Side-chain replacements in a minibinder designed against NusB

The target is the bacterial transcription antitermination factor NusB.

Target sequence: MMKKSPSSKARRSAARLMAVQAVYQMFMNGHDSKSIVEEYLQHRSGMDVEGEEMIKPDPDLFQTLTNGVAQHRAELEKIIKAARAGREDEQKAKTELLLGAVLFCGAYELKFHQDIDFPIIISDYLEVSKAFYDGKEPALVNAVLDKVRQAVRA

Starting binder sequence: ERRRRRRRRDRRRERWRLRAMIVFFKNSIKYDMRELRRLERELDSGDNGEEVEKKIDKALEALDAEIDQLKYLERELRELDRRERR

Backbone model:
């Protein structure tokens, strides 16, 4: 009986979601990225849903995103702040740190994964944001990441 | 015909995302509860009490927001399940 393997695209999308969770945890609790990555890879937490087997995230992408955001946090914050300029009036999201985690992961990939077409990156993070928010936040994610793309992929 | 197949596929993807997000916030709440207990023990030790109190306040705000988001997601999943029974 042949097992159906998830696509490389599906495994990368799962890795992006898991990285958003890991980055959120790092921002919320101040734990270092290496500890969070070790816990997630060792226990496969975050994507296990009540005895159902979930798509296994691409471990290399997950690790790269989580550690990369930690290593470049100040630089990415500057880029995101510039991209958000003129939108300071917008109402704060209930979980602003989660919105931040989405933006940081997206900005990291736009800057450092230049071999990946930017519509793929922006689309995945927009999809993640739509799962979290039913208000203005997905439009904000799309607009901010497009501005980041313009700044880092000239 | 084709519209019905697309709607069914879209609902399966939406269900998967909702379940993943529910697990996301359940894990975050567990983590924040664990951190709160650790901070409460640190406060009892007496070191850096003001700093620890600020961290406790931050964790409580995070828990409140995470619980609200989990309630929203669970409601959305129940609504999706209700529609599929039809």
């Amino acid at each position: 009986m042949m097992k159906k393997s998830p696509s490389s695209k599906a495994r990368r999308s799962a890795a992006r979601l898991m990285a958003v969770q890991a980055v959120y945890q790092m921002f919320m609790n101040g734990h270092d990225s290496k500890s969070i990555v070790e816990e997630y890879l060792q226990h496969r937490s975050g994507m296990d849903v009540e005895g159902e087997e979930m798509i296994k995230p691409d471990p290399d992408l997950f690790q790269t995103l989580t550690n990369g955001v930690a290593q470049h946090r100040a630089e990415l914050e500057k880029i995101i702040k510039a991209a958000r300029a003129g939108r300071e009036d917008e109402q704060k999201a209930k979980t602003e740190l989660l919105l931040g985690a989405v933006l940081f992961c997206g900005a990291y990939e736009l800057k450092f994964h230049q071999d990946i077409d930017f519509p793929i990156i922006i689309s995945d993070y927009l999809e993640v944001s739509k799962a979290f928010y039913d208000g203005k936040e997905p439009a904000l994610v799309n607009a901010v990441l497009d501005k980041v793309r313009q700044a880092v992929r000239a | 015909e084709r519209r019905r197949r697309r709607r069914r596929r879209d609902r399966r993807r939406e269900r998967w995302r909702l379940r993943a997000m529910i697990v996301f916030f359940k894990n975050s709440i567990k983590y924040d509860m664990r951190e709160l207990r650790r901070l409460e023990r640190e406060l009892d030790s007496g070191d850096n009490g003001e700093e620890v109190e600020k961290k406790i306040d931050k964790a409580l705000e995070a828990l409140d927001a995470e619980i609200d988001q989990l309630k929203y997601l669970e409601r959305e999943l129940r609504e999706l399940d209700r529609r599929e029974r039809r």

All structures and binding outcomes here are computed rather than measured, with each verdict resting on a predicted interface.

Step 1 makes F24L/F25V/K26R in the binder's first helix. F24 lies against target Q21, Y24, L98 and F132, with a backbone hydrogen bond to Q21, while F25 and K26 have no stable contact. The predicted verdict is a greatly impaired binder, so the starting design remains the current lead. The variant cannot be placed reliably on the target. Losing the well-surrounded ring at position 24 is the likeliest cause, though the replacements are not tested separately.

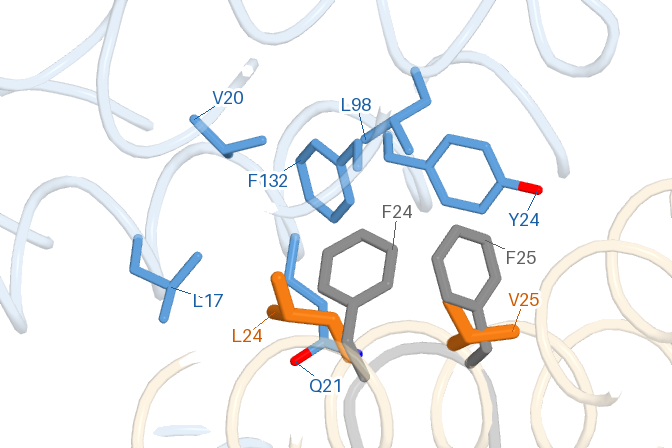
F24L and F25V laid onto the earlier pose, with old side chains in gray, new ones in orange and target residues, including Q21, Y24, L98 and F132, in blue. Here and below, any dashes link polar atoms that lie close in one sampled model; a bond that most other predictions lack is treated as absent in the text.

Step 2 makes R19M/E66S. Binder R19 rests against target V49 and forms a salt bridge with target E52; E66, in the binder's second helix, grazes target Y24 and M28. The computed effect on binding is a probable impairment, and the pair is dropped. No dependable pose emerges. Methionine cannot pair with an acidic side chain, which may account for the loss.

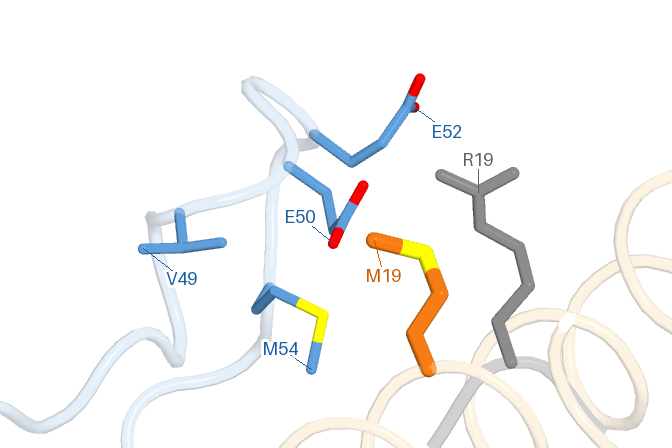
R19M with target V49, E50 and E52.

Step 3 makes F24T/N27L/D32N. Binder F24 occupies its site among target Q21, Y24, L98 and F132, N27 brushes target Q21, Q25, S45 and G46, and D32 hydrogen-bonds to target N29. Against the current lead, the predicted outcome is a loss. The binding mode becomes uncertain. Threonine is probably too small to replace the ring, and its β-branched side chain suits a helix poorly.

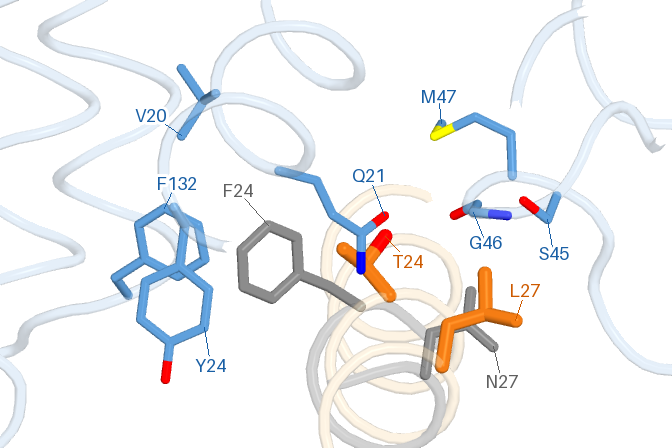
F24T and N27L laid onto the earlier pose, near target Q21, Y24, G46 and F132.

Step 4 makes M21I/F25L. Binder M21 leans on target F132, and F25 has no consistent partner. With the current lead as the baseline, the pair lowers predicted affinity. The modelled complex is unreliable. A flexible methionine may fit against the target's ring better than a branched isoleucine, although F25 could also matter in ways the contacts do not show.

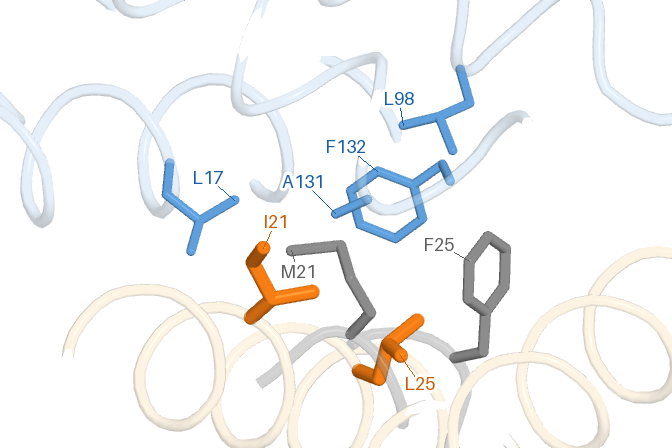
M21I and F25L with target L17, L98 and F132.

Step 5 makes R19Q/F24E, at the arginine paired with target E52 and the ring that meets target Y24, L98 and F132. For this variant, predicted binding is much lower. No convincing pose is found. Glutamine gives up the salt bridge, and glutamate would bring a charge into largely nonpolar surroundings. Every variant lacking F24 has fared worse, which suggests that the site favors an aromatic ring.

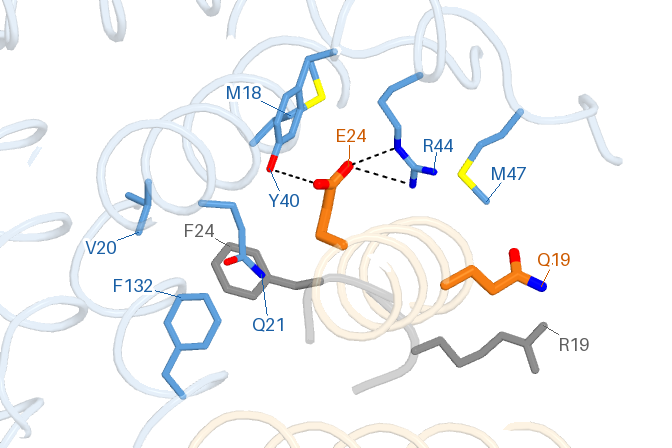
F24E and R19Q with target Q21, R44 and F132.

Step 6 makes E35R/A65E. Binder E35 only skims target H31, and A65 does the same to target K94. The predicted verdict is a roughly equivalent binder, and the current lead is unchanged. In a shifted pose, R35 lies against and hydrogen-bonds to target H31, while E65 meets target M28 and forms a salt bridge with target K94. Binder W16 and Y31 also gain contacts. These additions bring no net benefit, perhaps because exposed polar pairs barely repay the cost of displacing water.

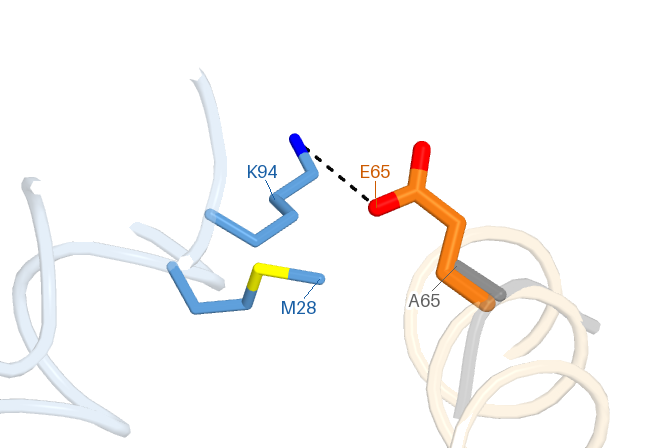
A65E with target M28 and K94, the old binder laid onto the new pose.

Step 7 makes R17G/K26R/D68S. Binder R17 forms a salt bridge with target E127 and rests on target A131, K26 has no regular contact, and D68 is at the fringe of target K94. The computed result is a probable impairment, and the set is discarded. The placement of the binder is uncertain. Glycine removes the arginine's interactions and tends to loosen a helix, making R17G the main suspect.

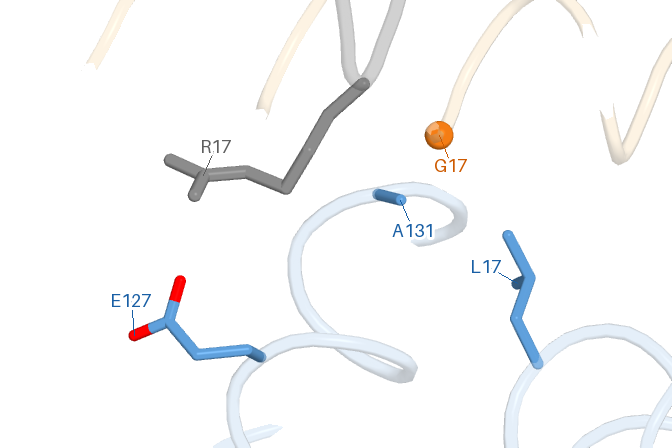
R17G with target L17, E127 and A131.

Step 8 makes E35I/E66R, at binder glutamates that lightly touch target H31 and target Y24 and M28, respectively. Relative to the current lead, the predicted outcome is a large loss. The variant has no trustworthy pose, and such faint original contacts do not explain why. Removing two negative charges and adding a positive one may be unfavorable in an already arginine-rich binder.

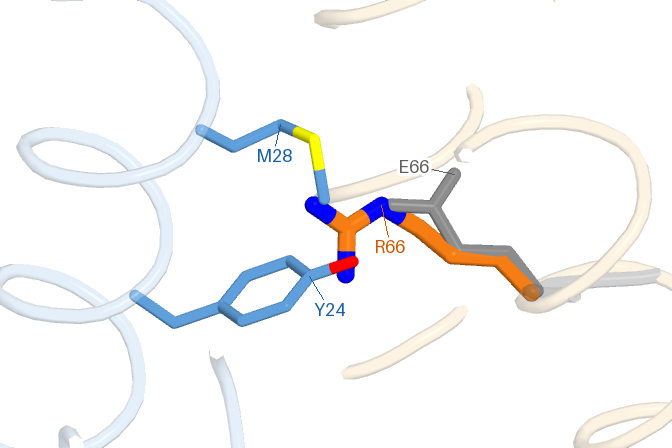
E66R laid onto the earlier pose, beside target Y24 and M28.

Step 9 makes K58R/Y72D in the binder's second helix. K58 is in marginal contact with target F27 and M28, as is Y72 with target F132. The pair raises predicted affinity and gives a new current lead. R58 hydrogen-bonds to the backbone of target N29, whereas D72 has no stable partner. In the binder's first helix, N27 gains a hydrogen bond to the backbone of target G46, S28 gains a backbone hydrogen bond with target Q25, and Y31 reaches target I36. Arginine's long reach and multiple donors plausibly suit the exposed backbone at the end of a target helix, but Y72D may share the credit.

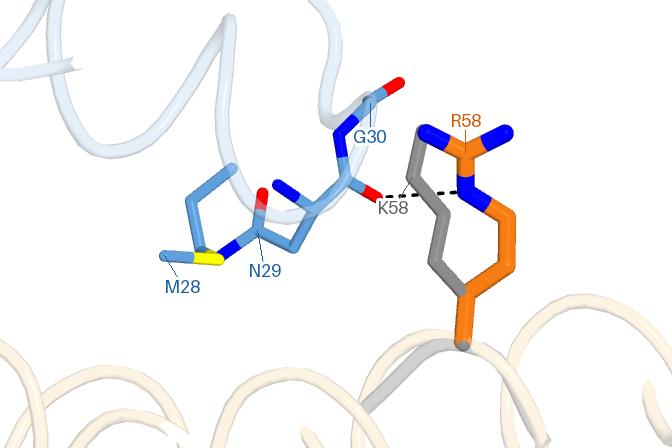
K58R with target M28, N29 and G30, the old binder laid onto the new pose.

Step 10 makes N27T/Q69Y. Binder N27 holds its hydrogen bond to the backbone of target G46, and Q69 sits against target T95. For this pair, predicted binding is lower, and the step 9 design stays ahead. T27 touches target Q21, Y69 covers target K94 and T95, and binder V23 meets target M47. However, the backbone bonds to target G46 and, from binder R58, to target N29 both disappear. The added packing apparently fails to compensate.

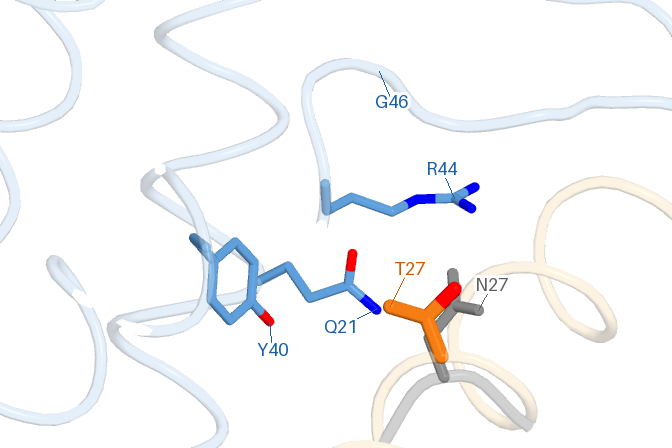
N27T with target Q21, R44 and G46.

Step 11 makes N27E/E35L/D44A. Binder N27 bonds to the backbone of target G46, E35 now lies against target H31, and D44 has no lasting contact. The predicted verdict is an improved binder, which becomes the current lead. E27 forms a salt bridge with target R44, L35 spans target N29 and H31, and A44 stays clear of the target. Binder Y31 adds target Y40 to its neighbors, and R58 moves its hydrogen bond to the backbone of target F27 while resting on N29. The new charge pair and the leucine's broader contact are both plausible contributors.

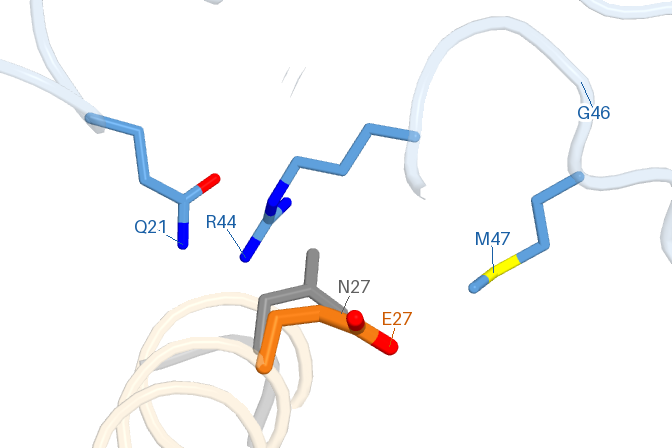
N27E with target Q21, R44 and G46.

Step 12 makes F25W/R38I. In the current lead, binder F25 contacts target Y24, and R38 forms a salt bridge with target E39. The computed effect is a probable impairment, and a large one, so neither replacement is kept. The complex no longer has a well-defined arrangement. Tryptophan may be too bulky beside the target's tyrosine, and isoleucine cannot maintain the charge pair.

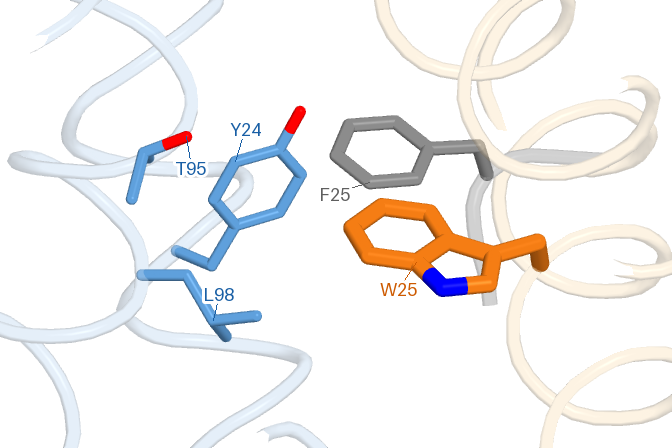
F25W with target Y24, T95 and L98.

Step 13 makes Y31F/D32E. Binder Y31 nestles among target Q25, I36, E39 and Y40 and hydrogen-bonds to target H31, while D32 hydrogen-bonds to target Q25 and N29. Compared with the current lead, the predicted outcome is a large loss. F31 keeps the ring contacts but lacks the bond to H31, and the longer E32 keeps only the bond to N29. Binder E66 gains a hydrogen bond to target Y24, but L35 loses target N29 and R58 loses its bond to target F27. Even conservative replacements seem to upset the polar geometry of this patch.

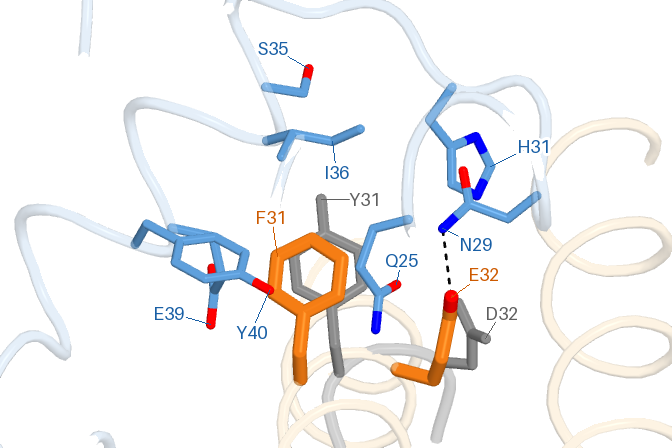
Y31F and D32E with target Q25, N29, H31, I36, E39 and Y40.

Step 14 makes R34S/L35R. Binder R34 forms a salt bridge with target E39, and L35 lies across target N29 and H31. With the current lead as the baseline, the pair sharply lowers predicted affinity. S34 hardly reaches E39, and R35 contacts and hydrogen-bonds to H31 alone. Binder F25 loses target Y24 and D32 loses its bond to target Q25, although binder E14 also moves away from the like-charged target D134. Because R35 was part of a neutral variant in step 6, the lost salt bridge is the stronger suspect, but giving up leucine may add to the cost.

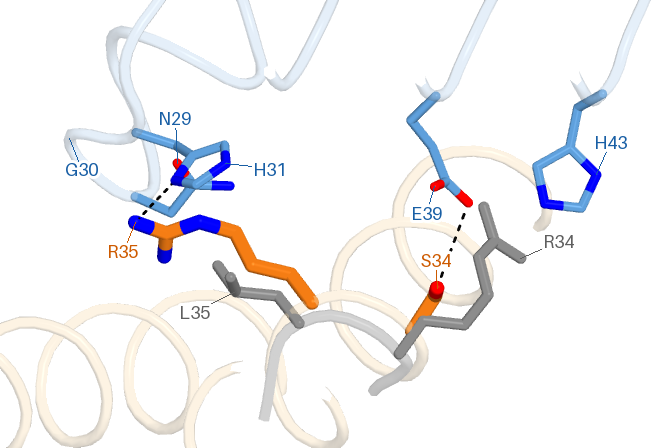
L35R and R34S with target N29, H31 and E39.

Step 15 makes E27L/R58K. Binder E27 pairs with target R44, and R58 hydrogen-bonds to the backbone of target F27 and M28 while lying against N29. For this variant, predicted binding is far lower. Its position on the target is unresolved. Leucine cannot form the salt bridge, and lysine keeps the charge without arginine's broad hydrogen-bonding group, so two anchors are probably compromised together.

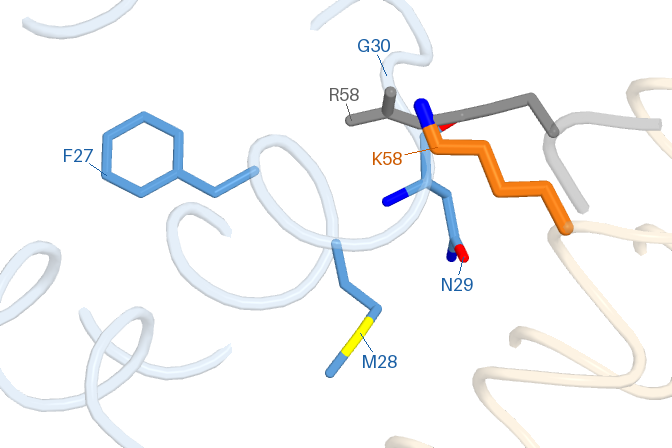
R58K with target F27, M28 and N29.

Step 16 makes E14N/Y31W/R58Y. Binder E14 sits near the like-charged target D134, Y31 fills the site around target I36 and Y40, and R58 bonds to the backbone of target F27 and M28. The predicted verdict is a severely impaired binder, leaving the step 11 design as the current lead. No credible pose is obtained. Any relief of repulsion at position 14 is presumably outweighed by an oversized ring at 31, the loss of arginine at 58, or both.

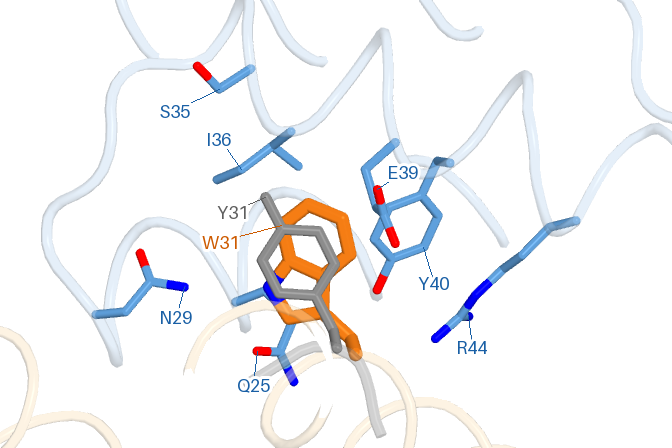
Y31W with target Q25, I36, E39 and Y40.

Step 17 makes W16V/Q69I. Binder W16 touches target A131, and Q69 now hydrogen-bonds to the backbone of target K94. The computed effect is a probable improvement, and the variant becomes the current lead. V16 has no persistent contact, while I69 fits against target K94 and T95. Binder D68 gains a salt bridge with K94, and R17 exchanges its contact with target A131 for a hydrogen bond to the backbone of target F132. The tryptophan appears dispensable, and isoleucine may suit the nonpolar parts of the target's lysine and threonine. Tyrosine reached the same residues in step 10 without a gain, though alongside a different replacement.

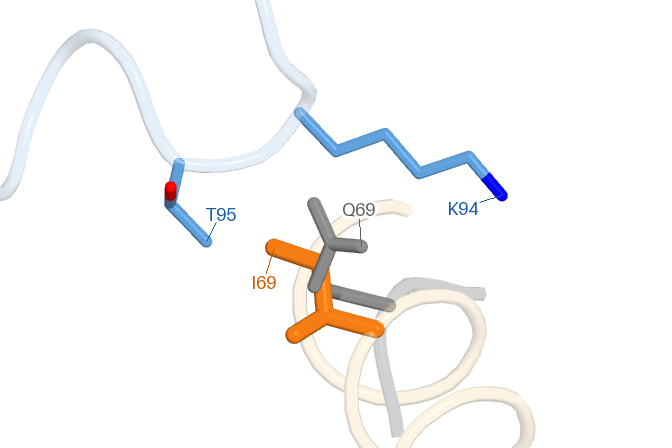
Q69I with target K94 and T95.

Step 18 makes S28T/I69T. Binder S28 shares a backbone hydrogen bond with target Q25, and I69 rests on target K94 and T95. Against the current lead, the predicted outcome is a large loss. T28 touches Q25 without the hydrogen bond, and T69 loses regular contact with the target. Binder D68 and D72 lose their salt bridges to K94, and F25 parts from T95. The extra methyl group may crowd position 28, while threonine may be too short and polar at 69.

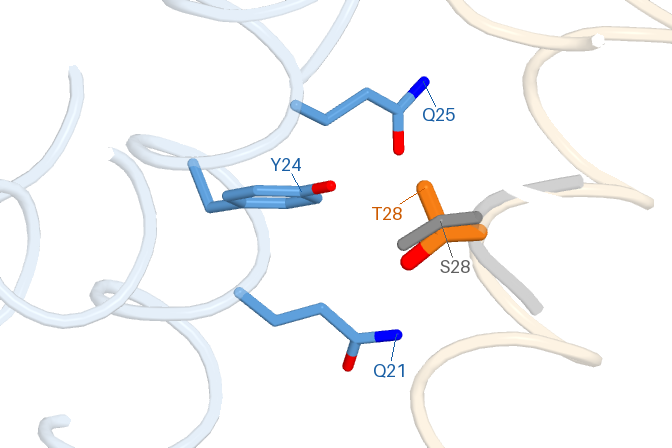
S28T with target Q21, Y24 and Q25.

Step 19 makes A20F/E66N. Binder A20 scarcely reaches target A131 and F132, and E66 just brushes target Y24, Q25 and M28. The pair raises predicted affinity over the current lead and is carried forward. F20 settles against target L17, A131 and F132, and N66 lies against and hydrogen-bonds to target Y24. Binder R19 gains contact with target E50, while F25 loses target T95. The new ring probably fills nonpolar space that alanine left empty, and asparagine may supply a short, neutral partner for the tyrosine; their separate contributions are unknown.

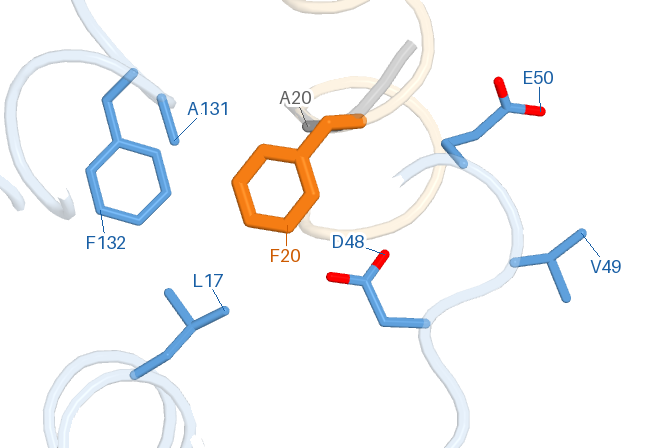
A20F with target L17, A131 and F132.

The step 19 design is the best overall, with a confidently modelled interface and far better predicted binding than the start. It carries W16V/A20F/N27E/E35L/D44A/K58R/E66N/Q69I/Y72D.

Final binder sequence: ERRRRRRRRDRRRERVRLRFMIVFFKESIKYDMRLLRRLERELASGDNGEEVEKKIDRALEALDANIDILKDLERELRELDRRERR

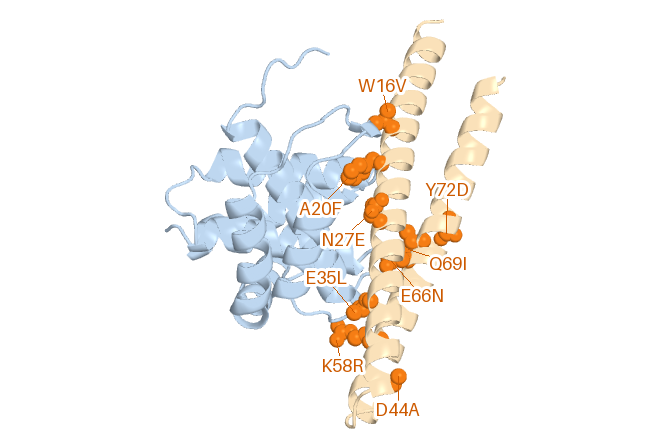
The whole final complex, with the target in pale blue, the binder in pale orange and the side chains that differ from the start as orange spheres.

The predictions favor a nonpolar center on the binder's first helix, with F20, M21 and F24 gathered around target F132, F24 also reaching target Y24 and L98, and F25 beside target Y24. Further along, they favor tyrosine at 31, whose ring meets target I36 and Y40 and which hydrogen-bonds to target H31. Small polar residues, S28 and D32, suit target Q25 and N29, with L35 alongside. Complementary charges border this surface: binder R17 pairs with target D134, E27 with target R44, and R34 and R38 with target E39. On the second helix, the favored residues are arginine at 58 for the backbone of target F27, asparagine at 66 for target Y24, and isoleucine at 69, flanked by D68 and D72, for target K94 and T95.

The predictions disfavor smaller or charged residues at binder position 24, tryptophan at 25 or 31, loss of the tyrosine hydroxyl, enlargement of S28 or D32, and removal of the arginines at 17, 19, 34, 38 or 58. Since every step combines replacements, these preferences remain inferences about individual positions.